Engineer: The target is a LuxR C-terminal-related transcriptional regulator from Actinomycetes, possibly just one domain of it.

Target sequence: MRDRLAAADAIAPLSDRQREVLAALGHGASNHDIARQLHLTEGTVKQYVSGLMRDLGVTNRVRAALLAYQAGLTDIAHDNRDI

Starting antibody Fv, numbered sequentially along its heavy (H:) and light (L:) chains: VH: QVQLQESGAELVRPGASVKLSCKASGYTLNIYSMNWVKQRPGQGLEWIGNIYLGSGKANYNQKFKDKATLTVDKSSNTAYIQLSSPTSEDSAVYYCTRRGFTDAYWGQGTTLTVSA VL: DIQLTQSPALMSASPGEKVTMTCSASSSVDGVYWYQQKPRSSPKPWIYLTSNLASGVPARFSGSGSGTSYSLTISSMEAEDAATYYCQQENRARYTFGGGTKLELK

The two are predicted to dock like this:
Amino acid sequence: MRDRLAAADAIAPLSDRQREVLAALGHGASNHDIARQLHLTEGTVKQYVSGLMRDLGVTNRVRAALLAYQAGLTDIAHDNRDI
Amino acid sequence: QVQLQESGAELVRPGASVKLSCKASGYTLNIYSMNWVKQRPGQGLEWIGNIYLGSGKANYNQKFKDKATLTVDKSSNTAYIQLSSPTSEDSAVYYCTRRGFTDAYWGQGTTLTVSA
Amino acid sequence: DIQLTQSPALMSASPGEKVTMTCSASSSVDGVYWYQQKPRSSPKPWIYLTSNLASGVPARFSGSGSGTSYSLTISSMEAEDAATYYCQQENRARYTFGGGTKLELK
Repeated sequence: MRDRLAAADAIAPLSDRQREVLAALGHGASNHDIARQLHLTEGTVKQYVSGLMRDLGVTNRVRAALLAYQAGLTDIAHDNRDI
Repeated sequence: QVQLQESGAELVRPGASVKLSCKASGYTLNIYSMNWVKQRPGQGLEWIGNIYLGSGKANYNQKFKDKATLTVDKSSNTAYIQLSSPTSEDSAVYYCTRRGFTDAYWGQGTTLTVSA
Repeated sequence: DIQLTQSPALMSASPGEKVTMTCSASSSVDGVYWYQQKPRSSPKPWIYLTSNLASGVPARFSGSGSGTSYSLTISSMEAEDAATYYCQQENRARYTFGGGTKLELK
């Protein structure tokens, strides 16, 4: 069972840009994949990933991906044709 | 594809509370905030606030905190803005908009006219 | 909240002229977005994250800047470029729009 309420609170301070990156991490995307999807450099993606992990208080990428899943950022919505 | 459909134009008297809607289709509820933007005739864009359709959590521009209340109905993917005690200063076009890194979607705008 | 100040508020340009407008932030931001709006229409995404053109935007447009200072440039004015341009930023899930620059064809 997902603890969606606690995860939703944890991501509340993130910007929509940070949430987009976090959702991609939850789908298992590499920094290269994220950079390609969002038209960013890998260096810029690294900066976003580091920033959101700091803001979330998580120390590794696997924990960030789990939090994305728990928060529902990887849920398929009616319109999720872009994955 | 993402589509944002706003409610139709409204004509209200001062003081009569009004609620405008924005129905979303074709987008992921928990990633992106739904933003409300005010534009008076001949004036610029003002951010009122936003709301996440999944959690119902809202953020407000301080200027509008006593004027606007943002809510959602998750079952219909619809965001709402309620304007309390409208005056002529509230006559404007109200847009809903959702933005990501590389894209942005705007509703068609709802014209609100507040008249005596 | 972070304030965005656009300059000039109003400008004119003849076809072929280079156009530059600015967006200044009250404190450092990590990028701005630009929108084009024509009368009786919703704003259109134009430039995302400072310098990247939105889909369908002509190559004569460019954006640049960092920190508190950003600009939008049109290398050679075309009649269809007459519009109002808004900059926008997001910081901690809060958004701000600039006051707009109205660009008219001379």

Analyst: The structures and their effects on binding are all computed, and none has been tested experimentally.

Engineer: What does L:R92W in CDR-L3 do?

Analyst: It is predicted to be deleterious. Arginine and tryptophan both only graze target P13, so the differences lie elsewhere. H:F101 loses contact with target R17 and V21, along with its backbone hydrogen bond to E20. H:Y32 gains contact with target D16 and H:R99 forms a salt bridge with E20, but these apparently do not compensate.

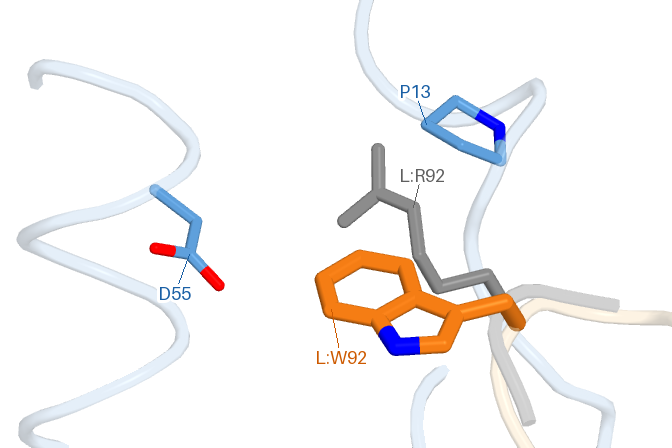
L:R92W near target P13 and D55, with the old side chain in gray, the new one in orange and target residues in blue. The close-ups each come from a single predicted structure, whose polar contacts are dashed; the text goes by what most predictions agree on, which may be fewer bonds.

Engineer: And L:Y48S, in the framework?

Analyst: The prediction is neutral, so the parent sequence stays. The tyrosine brushes target H39, while serine makes no lasting contact. The ring seems to contribute little.

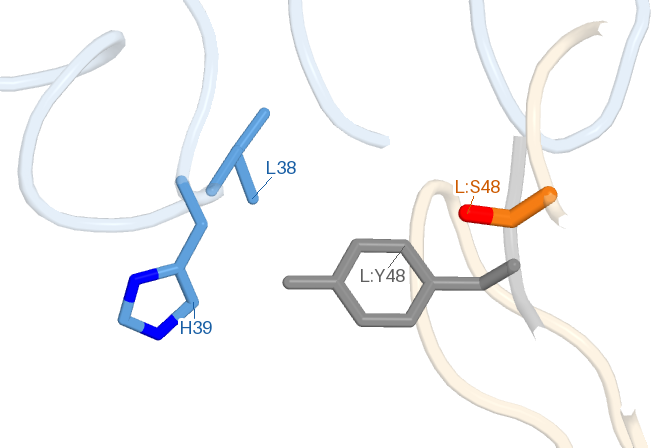
L:Y48S with target L38 and H39.

Engineer: How does H:Y52E in CDR-H2 fare?

Analyst: It comes out far behind in the prediction. The tyrosine hydrogen-bonds to target D16 and lies against R19. With glutamate, the complex cannot be modeled reliably, so any explanation rests on the parent. The mutation probably costs both the ring's packing and a hydrogen-bond donor, while bringing negative charge near D16.

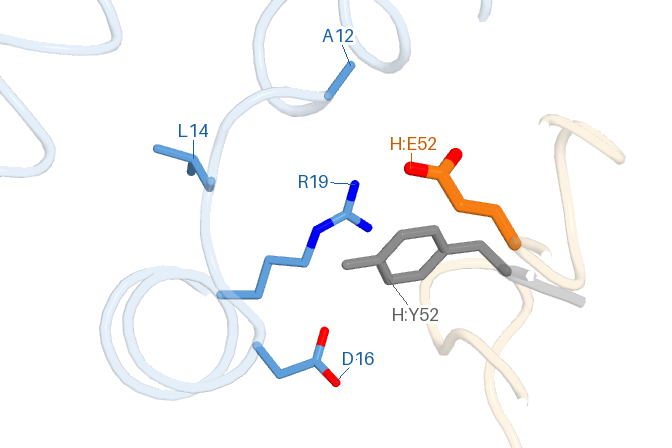
H:Y52E laid onto the parent's pose, with target A12, L14, D16 and R19.

Engineer: What about H:S33D in CDR-H1?

Analyst: That is predicted to be strongly deleterious. The serine hydrogen-bonds to target D16 through both its backbone and its hydroxyl, and the aspartate variant has no dependable binding arrangement. Replacing a small donor with a carboxylate beside another carboxylate is the likely problem.

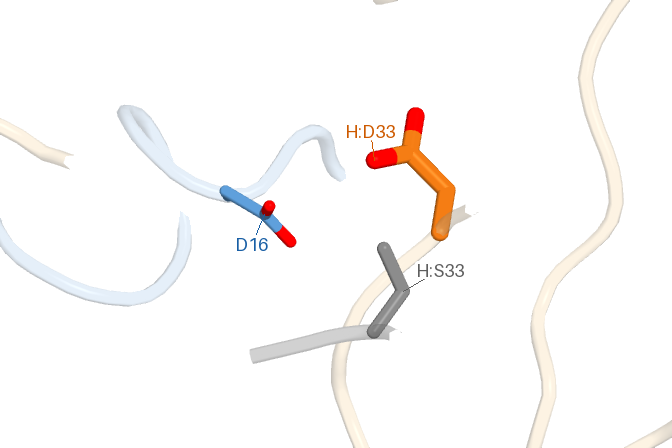
H:S33D with target D16.

Engineer: What happens with L:Y95H in CDR-L3?

Analyst: It is predicted to be neutral and is not kept. The tyrosine hydrogen-bonds to target D16, whereas the shorter histidine makes no persistent contact. This bond appears dispensable, perhaps because D16 has other partners.

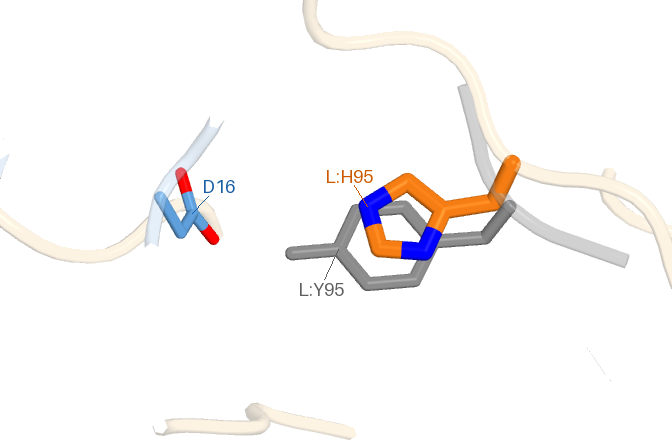
L:Y95H with target D16.

Engineer: And L:E90Y, in the same loop?

Analyst: This variant falls far behind in the prediction. The glutamate rests against target S15 and D16, hydrogen-bonds to the D16 backbone, and holds R17 through a salt bridge and a backbone hydrogen bond, although it sits near D16's like charge. Tyrosine leaves the binding arrangement uncertain. It cannot form the salt bridge, and its ring may be too bulky here.

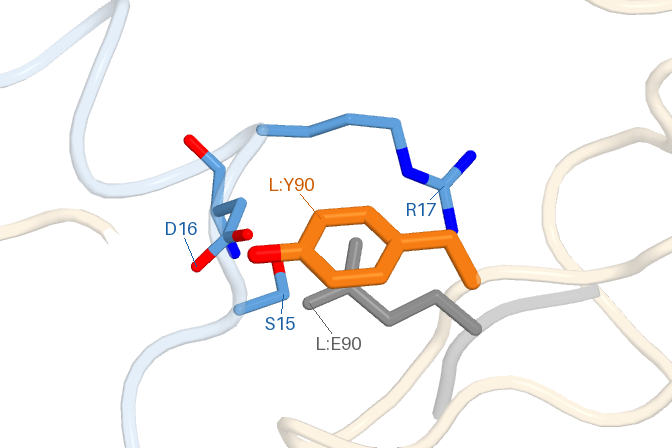
L:E90Y laid onto the parent's pose, with target S15, D16 and R17.

Engineer: What is the effect of L:L49M in CDR-L2?

Analyst: It is predicted to be beneficial and joins the parent sequence. Leucine lightly touches target R17, L40 and Y48, and methionine lightly touches just R17 and Y48. A flexible, unbranched side chain might fit this edge more easily, but the contacts do not explain the gain.

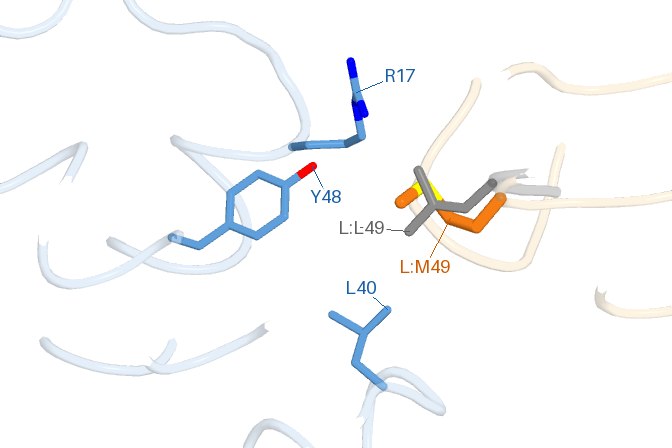
L:L49M with target R17, L40 and Y48.

Engineer: On that background, how does H:R99L in CDR-H3 do?

Analyst: It comes out behind in the prediction. The arginine sits close to target R17, a like-charge pairing, and leucine removes that while only skimming D16. The contacts alone do not account for the loss. Arginine may suit the wider surroundings, which include the acidic target residues D16 and E20, or help shape its loop.

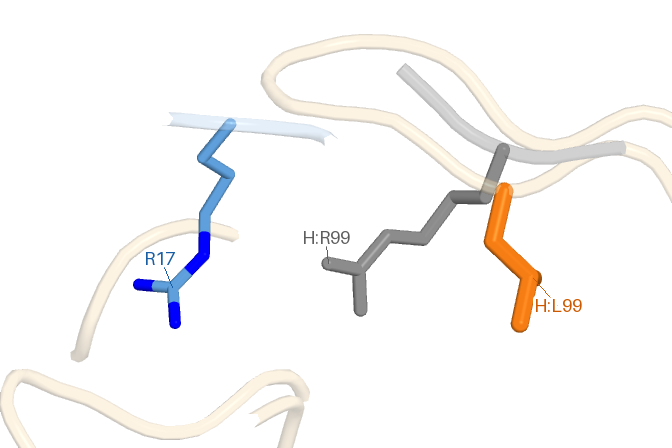
H:R99L with target R17.

Engineer: And H:T102S, further along that loop?

Analyst: The prediction shows no real change, and threonine stays. Both residues sit against target H39, so the extra methyl group seems unimportant.

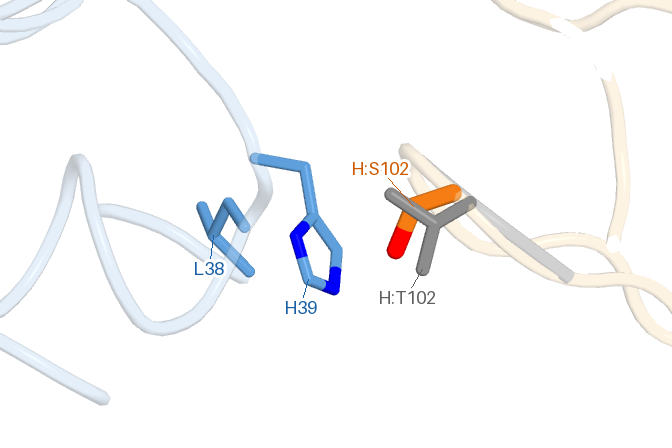
H:T102S with target L38 and H39.

Engineer: What does L:E90D give?

Analyst: A neutral prediction, which leaves the parent sequence as it is. The shorter aspartate lies against target R17 and keeps the salt bridge. It gives up glutamate's contacts with S15 and D16, the nearby like charge and the backbone hydrogen bond to R17. L:Y95 also loses its bond to target D16. That so much can change without a net cost suggests that the salt bridge matters most.

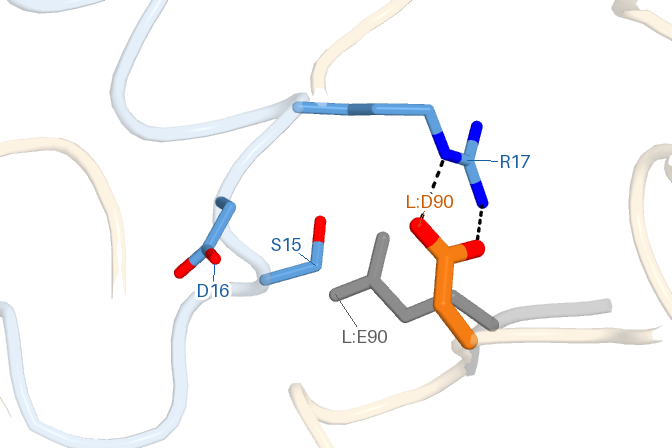
L:E90D with target S15, D16 and R17.

Engineer: How does L:E90Q compare with the parent?

Analyst: It is predicted to be deleterious. Glutamine is about the size of glutamate but uncharged, and the salt bridge to target R17 dwindles to a faint contact. The binder shifts, and H:F101 comes away from target R17, V21 and L40, while H:Y32 gains contact with D16 and H:R99 pairs with E20. With aspartate tolerated and both glutamine and tyrosine disfavored, negative charge looks like the requirement here.

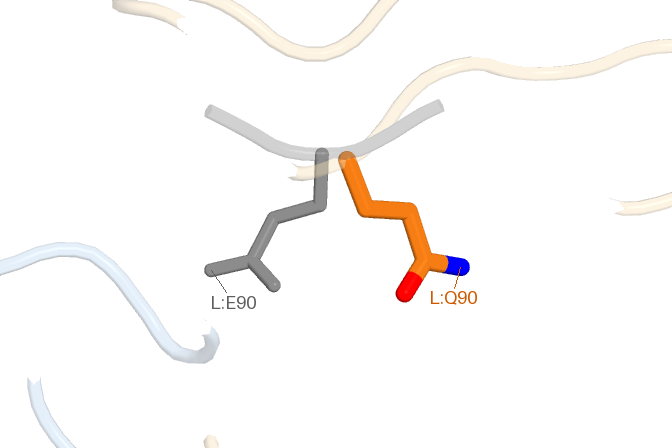
L:E90Q, with the parent laid onto the variant's pose and no target residue close enough to be drawn.

Engineer: What about H:Y105D in CDR-H3?

Analyst: It comes out level in the prediction and is not carried forward. Tyrosine just reaches target R81, and aspartate forms no stable contact with it. Elsewhere, H:Y27 and H:L29 gain backbone-to-backbone hydrogen bonds with target A77 and D75, respectively, and H:L29 settles against D75. These additions bring no net predicted benefit.

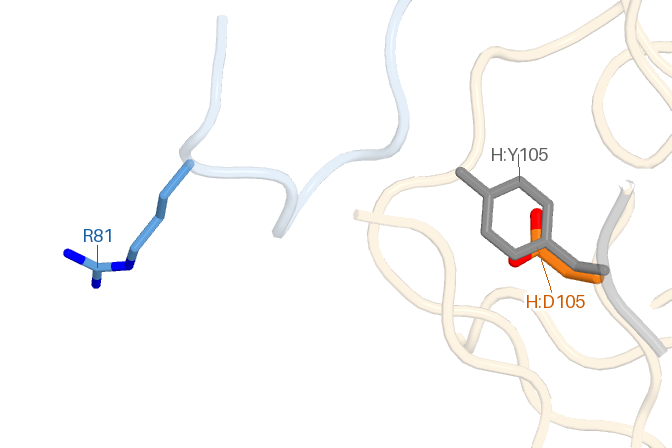
H:Y105D with target R81.

Engineer: How does H:L29F in CDR-H1 turn out?

Analyst: It comes out ahead in the prediction and enters the parent sequence alongside L:L49M. Neither leucine nor phenylalanine touches the target consistently at this stage, but the neighbors rearrange. The backbone hydrogen bond to target R19 passes from H:N30 to H:I31, H:S33 switches its side-chain bond from D16 to R19, and H:Y32 gains contact with D16. H:Y52 loses its bond to target D16. The larger ring may act indirectly, by changing how the loop sits.

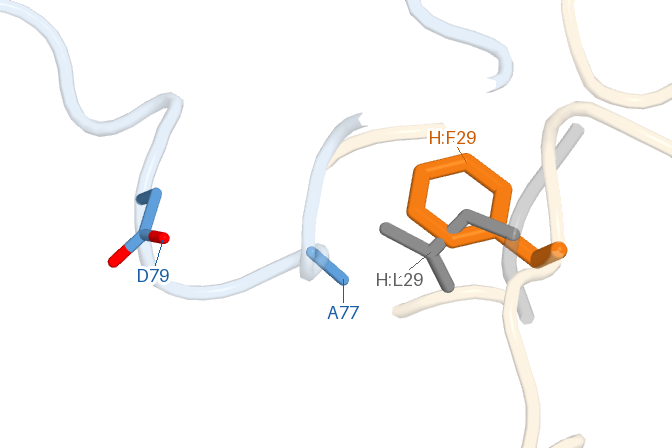
H:L29F with target A77 and D79.

Engineer: And H:F101M in CDR-H3?

Analyst: The mutation is predicted to be highly deleterious. Phenylalanine nestles among target V21, L38, L40 and Y48 and against R17 and E20. Methionine keeps R17, L38, L40 and the backbone hydrogen bond to E20, but loses the packing with E20, V21 and Y48. The neighbor rearrangements seen with H:L29F also reverse. Hydrophobicity alone seems insufficient, and a broad, flat ring probably fills this pocket better than a thin chain.

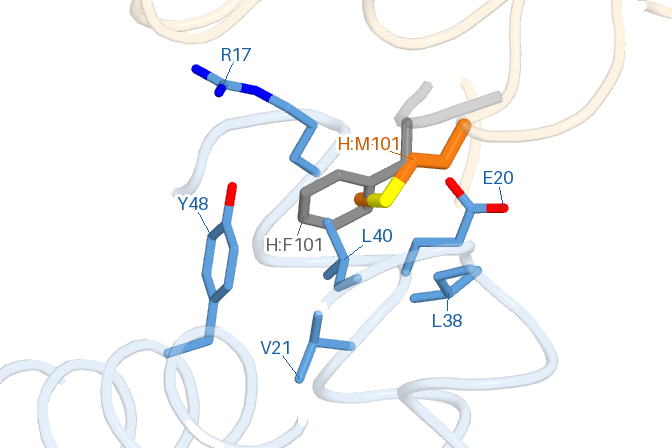
H:F101M with target R17, E20, V21, L38, L40 and Y48.

Engineer: What does H:T28N in CDR-H1 do?

Analyst: It is predicted to be beneficial and is kept. Threonine only brushes target L73 and D75. Asparagine sits against L73 and hydrogen-bonds to the backbone of G72, L73 and D75. Its amide reaches farther and can both donate and accept hydrogen bonds, which plausibly suits a loop with exposed backbone. H:G26 also gains a backbone-to-backbone bond with target H78.

Meanwhile, H:N30 takes back the bond to target R19 from H:I31, H:S33 returns from R19 to D16, and H:Y32 loses contact with D16. Since that pattern appears in variants on both sides of the prediction, the new bonds to the target loop are the likelier explanation.

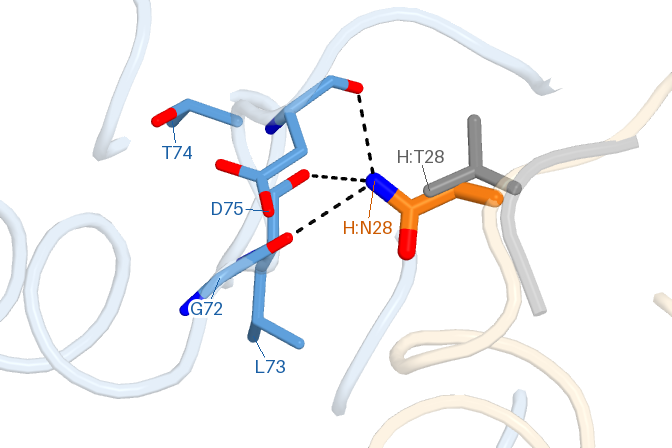
H:T28N with target G72, L73, T74 and D75.

Engineer: Which design is best overall?

Analyst: The one carrying L:L49M, H:L29F and H:T28N. It comes out far ahead of the starting antibody in the prediction, with a confidently modeled interface. In it, H:F29 and H:N77 rest against target H78, H:S25 meets D79, and H:Y52 hydrogen-bonds to both D16 and R19.

Final sequence: VH: QVQLQESGAELVRPGASVKLSCKASGYNFNIYSMNWVKQRPGQGLEWIGNIYLGSGKANYNQKFKDKATLTVDKSSNTAYIQLSSPTSEDSAVYYCTRRGFTDAYWGQGTTLTVSA VL: DIQLTQSPALMSASPGEKVTMTCSASSSVDGVYWYQQKPRSSPKPWIYMTSNLASGVPARFSGSGSGTSYSLTISSMEAEDAATYYCQQENRARYTFGGGTKLELK

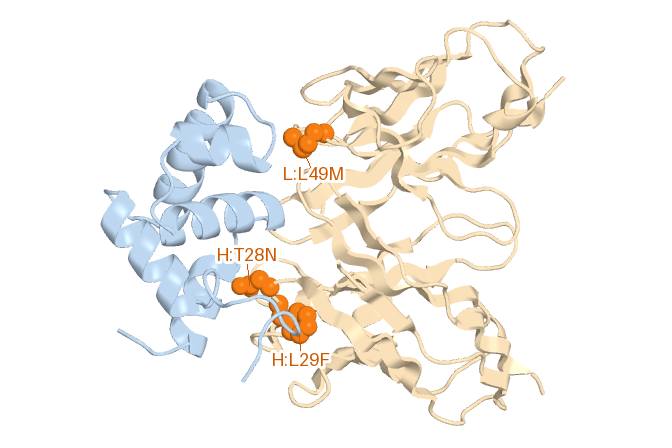
The whole final complex, with the target in pale blue, the binder in pale orange and the side chains that differ from the start as orange spheres.

Engineer: So what does this target want from a binder?

Analyst: The predictions favor an interface centered on the target helix bearing D16, R17, R19 and E20. Target R17 calls for an acidic partner, either glutamate or aspartate at L:90, with L:D30 supplying another salt bridge. Target D16 suits uncharged hydrogen-bond donors such as H:S33 and H:Y52, while H:I31 and H:Y32 cover E20. The pocket lined by target V21, L38, L40 and Y48 favors the aromatic ring of H:F101.

Beyond that core, the predictions favor an amide at H:28 to engage the target backbone from G72 to D75, phenylalanine at H:29 and methionine at L:49, though the reasons for the last two are less clear. The substitutions at L:48, L:95, H:102 and H:105 make little predicted difference.

The changes to avoid, according to the predictions, are acids at H:33 or H:52, loss of the negative charge at L:90, methionine at H:101, and hydrophobic replacements like those at L:R92 and H:R99, even though those arginines make little favorable contact in the parent.